Q: What surface does this 90-residue helical binder cover on its target, a Big-1 domain-containing protein from Cytophagales?
Target: MKKLINIFVIALLGAGFASCEKADPFVARVVSPVLLLVQGSDGILSNGMTTEPTVPSLIAADANVALKVLELDKTGILDYKVGIDSLPVTGVKITFKLRTGTVLKEVSTDTKGVATLSTTWASLGITAPKAGSSVKLTATGIYKDVTFSKYFIISGK
Starting binder: HEEVEKLQEELQRLFLRFHKEIQNAKSEEQRERIFMKYFQELEKRLEEVRKESGSEESEELQIIIFIYMQVIMDYFQEQLEKFKEQQDHQ

Computed backbone of the complex, before any changes:
Amino acid sequence: MKKLINIFVIALLGAGFASCEKADPFVARVVSPVLLLVQGSDGILSNGMTTEPTVPSLIAADANVALKVLELDKTGILDYKVGIDSLPVTGVKITFKLRTGTVLKEVSTDTKGVATLSTTWASLGITAPKAGSSVKLTATGIYKDVTFSKYFIISGK
Amino acid sequence: HEEVEKLQEELQRLFLRFHKEIQNAKSEEQRERIFMKYFQELEKRLEEVRKESGSEESEELQIIIFIYMQVIMDYFQEQLEKFKEQQDHQ
């Protein structure tokens, strides 16, 4: 089964409980929810549209992960000369938590829309990190009265 | 820099093709196939760009691809919700 099929199943289950009365895709584009990207030590960005992202963090250093928060301006989506702009969401407080609920840190996004968690592996519950050591995290924030969350995994490298 | 602008133009044209095909689709099955086709094209493009991970240019290219992946996903989600609303009132 391809990852896209899993998206369809999840989307159908979610959409079954929601009414889409707020937006017409053919009217001037409404400002989209934030785009959330997770980045580990290899510089690869992950969104998790199909599967929960796993990002690497060097075991020889403090555990480190960045969350990039972008707002999309879709007003030019049907104009081939304009397209879609992305705008960094600056100054927004991101709460990084263990999946179990323990708050690790609150970090505000910088001028590039990036909030970086840097913390000891011990604070993540890993006293002797090794390659493949992993921990499940959640990052949350609020922007324009919309709560957003991103689930991801840090894996030792 | 020039590579970033070229990719942006490429993906904008891809979105316009996607939008036109969705508008011409006659069933939800056709819309699902169209969505999967374009999302898979974006996934292929993302994997190509990731081979150069770690560079600032690679990060910019990845962001552009994720933008368009998010946009076609949101558009498809809105179509699904619109269809379900119509069914509930028929």

A: It covers leucine-rich strands and neighboring loops, including target Ile77 to Ile84. Every structure and binding outcome here is computed, not measured. Residues are the binder's unless labelled as the target's.

Q: With the starting design as the baseline, is binding predicted to tighten with aspartate in place of Tyr68, glutamine in place of Tyr75, valine in place of Lys82 and phenylalanine in place of Lys84?

A: No, it is far weaker, with no reliable pose. Of these helix 3 residues, only Tyr68 has a steady contact, against target Ile84. Putting a charge there may hurt, but no mutation is isolated.

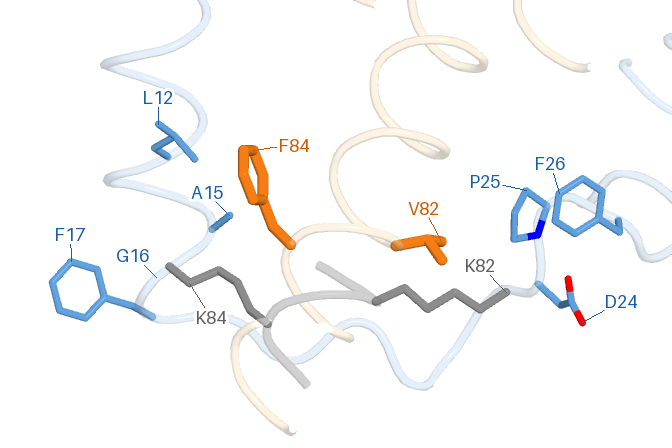
Phe84 and Val82 overlaid on the baseline pose near target Phe17, Pro25 and Phe26, with old side chains gray, new ones orange and target residues blue. Here and below, any dashes link polar atoms that lie close in one sampled model; some don't hold up in repeat predictions, and the text doesn't count them.

Q: How does proline in place of both Glu32 and Phe66, with arginine in place of Lys82, stack up?

A: Behind the baseline, by prediction. Phe66 lies against target Leu35, Leu37 and Leu45 to Asn47; proline keeps only Asn47 and may distort helix 3. Pro32 picks up target Ile5, while Arg82 stays free.

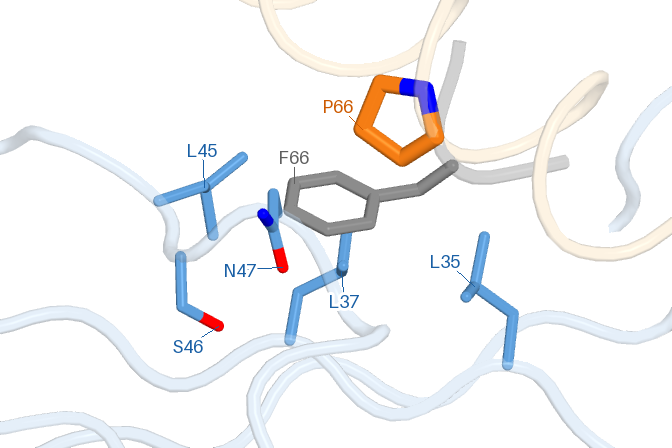
Proline in place of Phe66, near target Leu35, Leu37 and Asn47.

Q: Which way is affinity expected to move with serine in place of Gln12 and arginine in place of Ser58?

A: Upward, making this the baseline. Ser12, in helix 1, loses glutamine's hydrogen bond to the target Ile77 backbone but stays against target Tyr80. Glu9 and Arg13 now reach that ring too, perhaps because serine leaves room. Arg58 only grazes target Asp42.

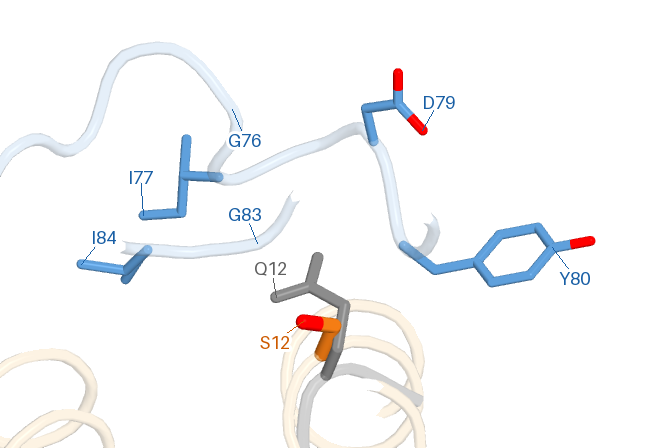
Serine in place of Gln12, near target Ile77 and Tyr80.

Q: Is modelled binding tighter or looser with tyrosine in place of Phe15 and leucine in place of Gln70?

A: Looser. Tyr15 adds target Leu78 to its contact with Ile77. Leu70 cannot make glutamine's hydrogen bond to the target Val34 backbone and also leaves target Leu35, which may explain the drop.

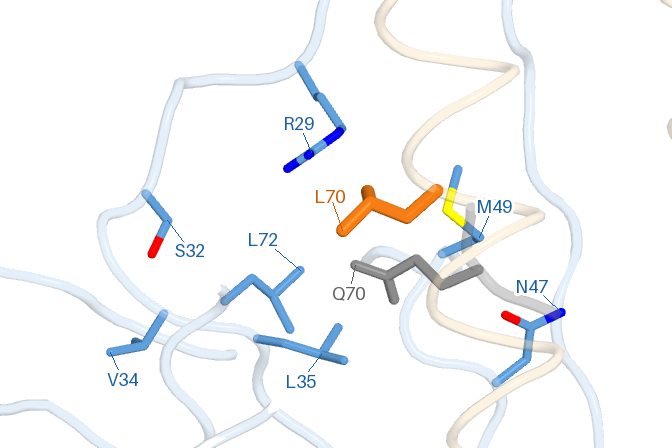
Leucine in place of Gln70, near target Val34, Leu35 and Met49.

Q: True or false: isoleucine in place of Phe15 with glycine in place of Ile63 weakens predicted binding.

A: True, greatly, and no dependable pose emerges. In the baseline, Phe15 meets target Ile77, and Ile63 meets target Leu45 and Lys68. Glycine plausibly leaves a gap and loosens helix 3.

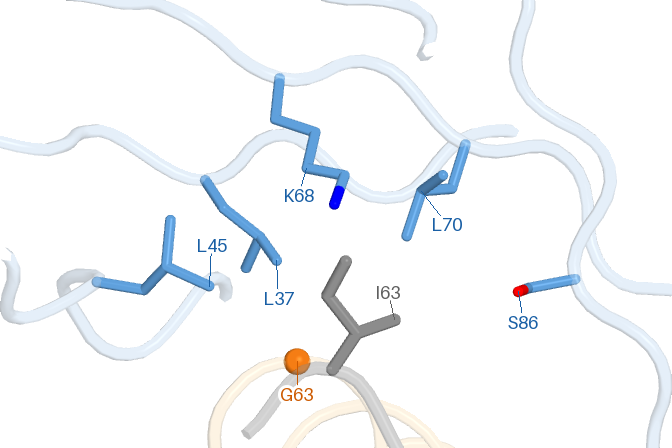
Glycine in place of Ile63, near target Leu45 and Lys68.

Q: Is tighter binding predicted with aspartate in place of Ser12, lysine in place of Arg50, tryptophan in place of Arg58 and phenylalanine in place of Asp88?

A: No, weaker. Asp12 only brushes target Tyr80, and Lys50, in helix 2, lacks arginine's hydrogen bond to the target Leu45 backbone. These losses may outweigh Trp58 settling against target Gly43 and Ile44. Phe88 finds no partner.

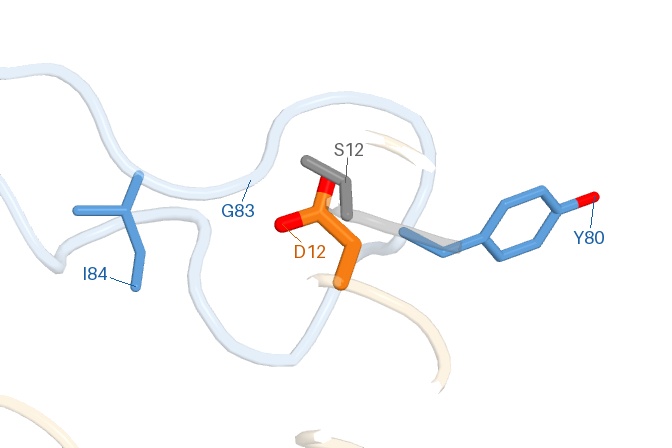
Aspartate in place of Ser12, near target Tyr80, Gly83 and Ile84.

Q: How does glutamate in place of Arg13 with phenylalanine in place of Ile63 compare?

A: Far behind in the prediction, without a trustworthy pose. Glutamate cannot donate arginine's hydrogen bond to target Tyr80, and phenylalanine may crowd target Leu45 and Lys68. Either could be responsible.

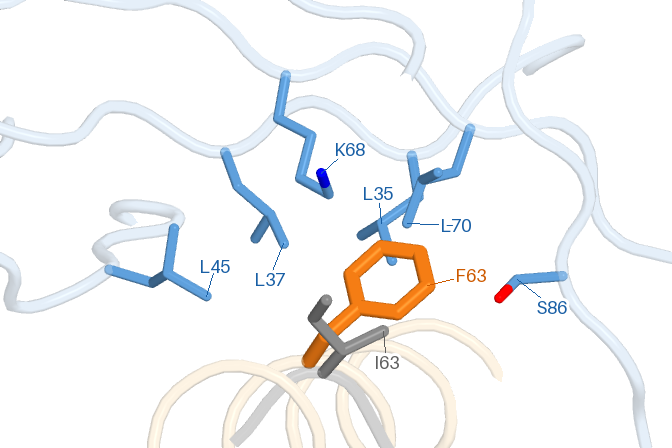
Phenylalanine in place of Ile63, overlaid on the baseline pose near target Leu45 and Lys68.

Q: Predict the affinity shift with serine in place of Ile67, glutamate in place of Asp74 and glutamine in place of Glu78.

A: Likely upward, and this mutant becomes the baseline. Ser67 still touches target Leu72 and Ile84, Glu74 retains the salt bridge with target Lys74, and Gln78 stays free. The pose adjusts and Ser12 gains a hydrogen bond to the target Tyr80 backbone, a possible source of the gain.

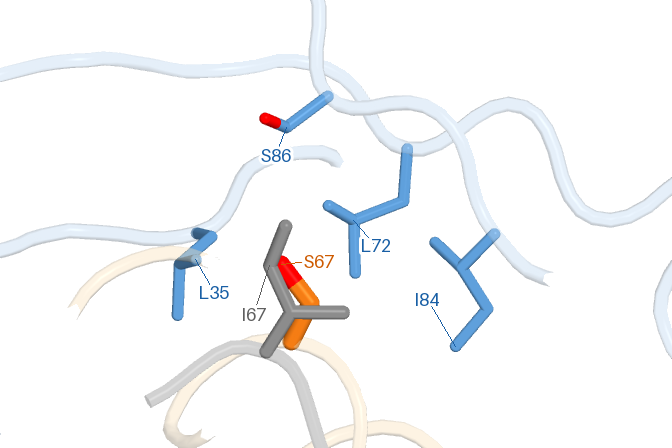
Serine in place of Ile67, near target Leu72, Ile84 and Ser86.

Q: Tighter or looser: valine in place of both Glu9 and Phe15, leucine in place of Glu32 and alanine in place of Glu74?

A: Looser, as modelled. Ala74 forfeits the salt bridge, Val15 loses target Leu78, and Ser12's new hydrogen bond disappears; each may contribute. Val9 still meets target Tyr80, and Leu32 has no steady contact.

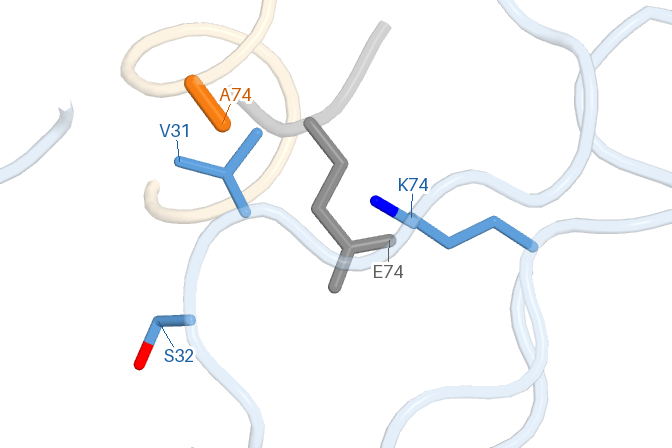
Alanine in place of Glu74, near target Val31 and Lys74.

Q: True or false: isoleucine in place of Leu16 with asparagine in place of Phe83 lowers predicted affinity.

A: False; it is roughly equal, so the baseline stands. Isoleucine, similarly sized and nonpolar, covers target Leu78 and Tyr80 as leucine does. Position 83 remains off the interface.

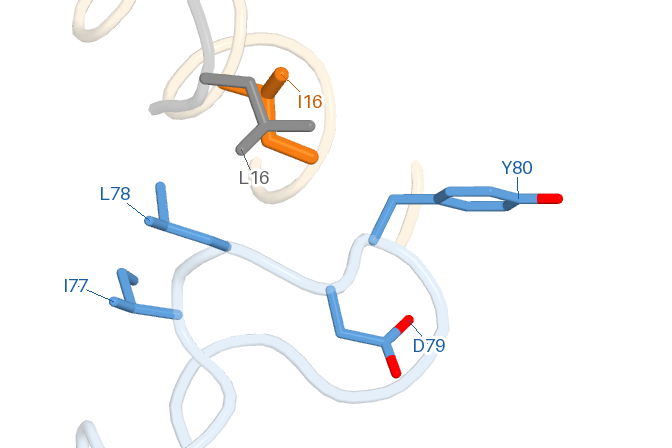
Isoleucine in place of Leu16, near target Leu78 and Tyr80.

Q: Does arginine in place of Phe66 with valine in place of Lys84 tighten computed binding?

A: No, it is far weaker. Arg66 hydrogen-bonds to the backbone of target Leu45 and Ser46 but loses target Leu35, while Gln62 loses its hold on target Leu45. A long, charged side chain may fit poorly among these leucines. Position 84 stays free.

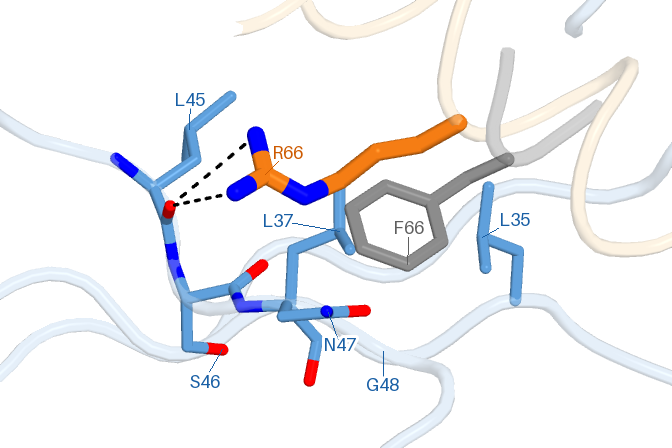
Arginine in place of Phe66, near target Leu35, Leu45 and Ser46.

Q: Where do tryptophan in place of Arg13, leucine in place of Gln62, tyrosine in place of Val71 and isoleucine in place of Glu81 leave the binder?

A: Roughly level in predicted binding; none is kept. Trp13 still meets target Tyr80, Tyr71 keeps target Lys74, Ile77 and Ile84, and Ile81 stays free. Positions 50 and 62 both lose hydrogen bonds to the target Leu45 backbone, and the contacts don't explain why this costs so little.

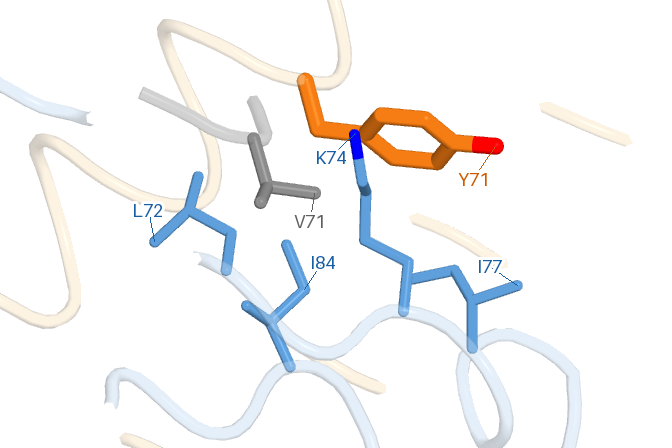
Tyrosine in place of Val71, near target Lys74, Ile77 and Ile84.

Q: Which way should affinity go with tyrosine in place of His19, alanine in place of Val71 and histidine in place of Ile72?

A: Likely downward. Tyr19 keeps target Leu78. Ala71 no longer reaches target Ile77, though His72 now does, and Ser12 loses its hydrogen bond. Since tyrosine is tolerated at 71, alanine may be too small.

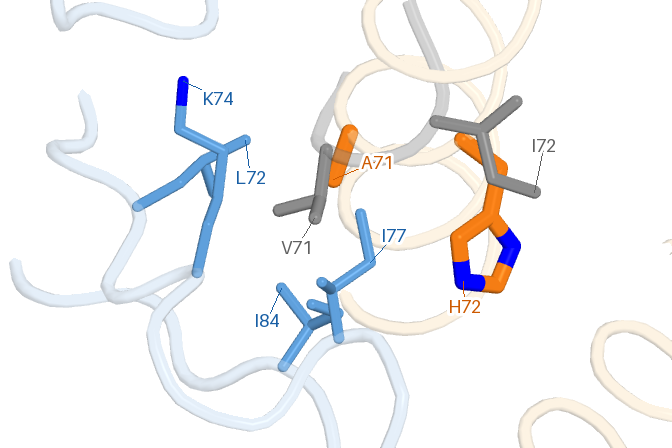
Alanine in place of Val71 and histidine in place of Ile72, near target Lys74, Ile77 and Ile84.

Q: Tighter or looser with isoleucine in place of both Glu9 and Leu16?

A: Neither; predicted binding is about the same, and the baseline stays. Ile16 again covers target Leu78 and Tyr80. Ile9 only skims that tyrosine, suggesting Glu9's contact matters little.

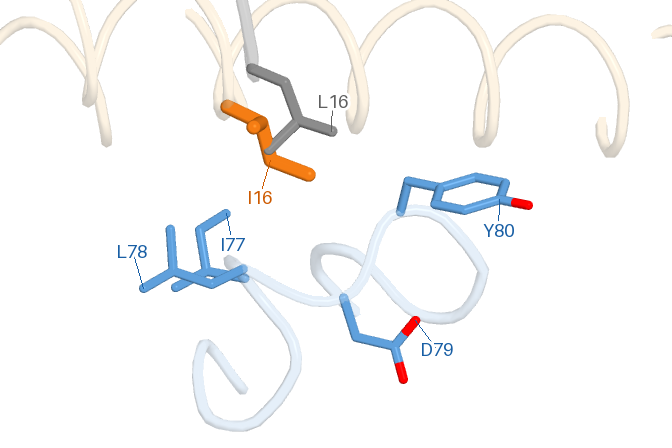
Isoleucine in place of Leu16, beside target Ile77 to Tyr80.

Q: True or false: lysine in place of Glu43, glycine in place of Met69 and tyrosine in place of Gln77 weaken modelled binding.

A: False; it is roughly equal, leaving the baseline unchanged. Positions 43 and 77 are marginal contacts at most. Gly69 nearly loses target Met49, but Leu42 moves against it, perhaps compensating.

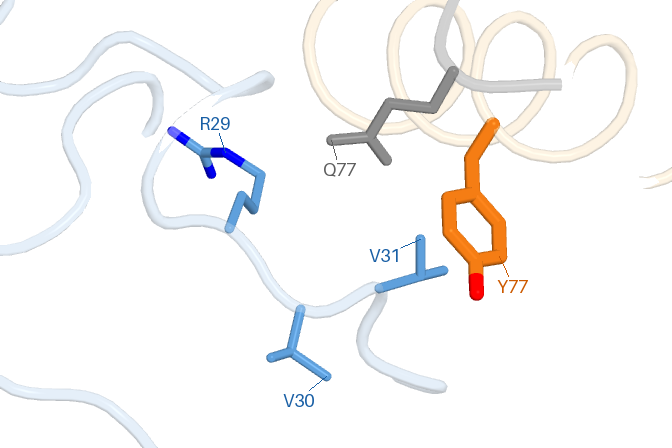
Tyrosine in place of Gln77, near target Val30 and Val31.

Q: Is tighter binding predicted with proline in place of Glu56, asparagine in place of Phe66, lysine in place of Met73 and glutamate in place of Gln79?

A: Yes, and these carry forward. Asn66 touches fewer residues than phenylalanine but keeps target Leu35 and Leu37 and hydrogen-bonds to the target Gly48 backbone. A compact, neutral amide may suit this boundary between leucines and loop. Ser67 also gains a hydrogen bond to target Ser86. The other three have little or no contact, though they could share the credit.

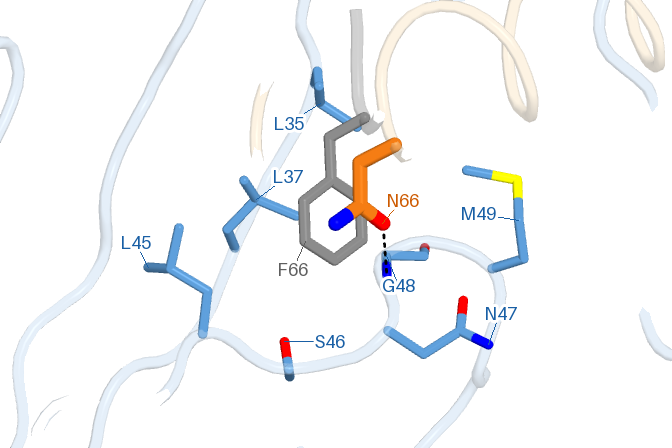
Asparagine in place of Phe66, near target Leu35, Leu37 and Gly48.

Q: Which design is best overall?

A: That last mutant, predicted to bind far better than the starting design, with a confidently modelled interface.
Final binder: HEEVEKLQEELSRLFLRFHKEIQNAKSEEQRERIFMKYFQELEKRLEEVRKESGSPEREELQIIINSYMQVIKEYFQQELEKFKEQQDHQ

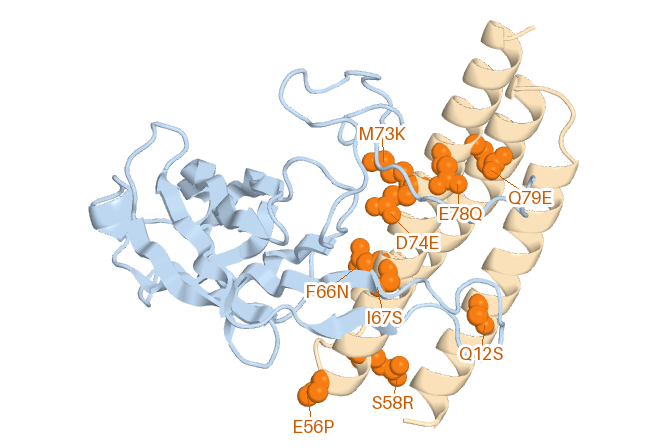
The final complex, target pale blue and binder pale orange, with side chains changed from the start as orange spheres.

Q: What does this target want from a binder?

A: Mutations come in groups, so single assignments are inferences. Against the target's Ile77 to Tyr80 loop, the predictions favor small, neutral Ser12, with Phe15 and leucine or isoleucine at 16. From helix 2, they favor Arg50 by target Leu45.

Along helix 3, they favor Ile63 on target Leu45, hydrogen-bonding Asn66, Ser67 and Gln70, Tyr68 on target Ile84, valine or tyrosine at 71, and glutamate at 74 facing target Lys74.

They disfavor mutants with aspartate at 12 or 68, glutamate at 13, glycine or phenylalanine at 63, proline or arginine at 66, leucine at 70, or alanine at 71 or 74.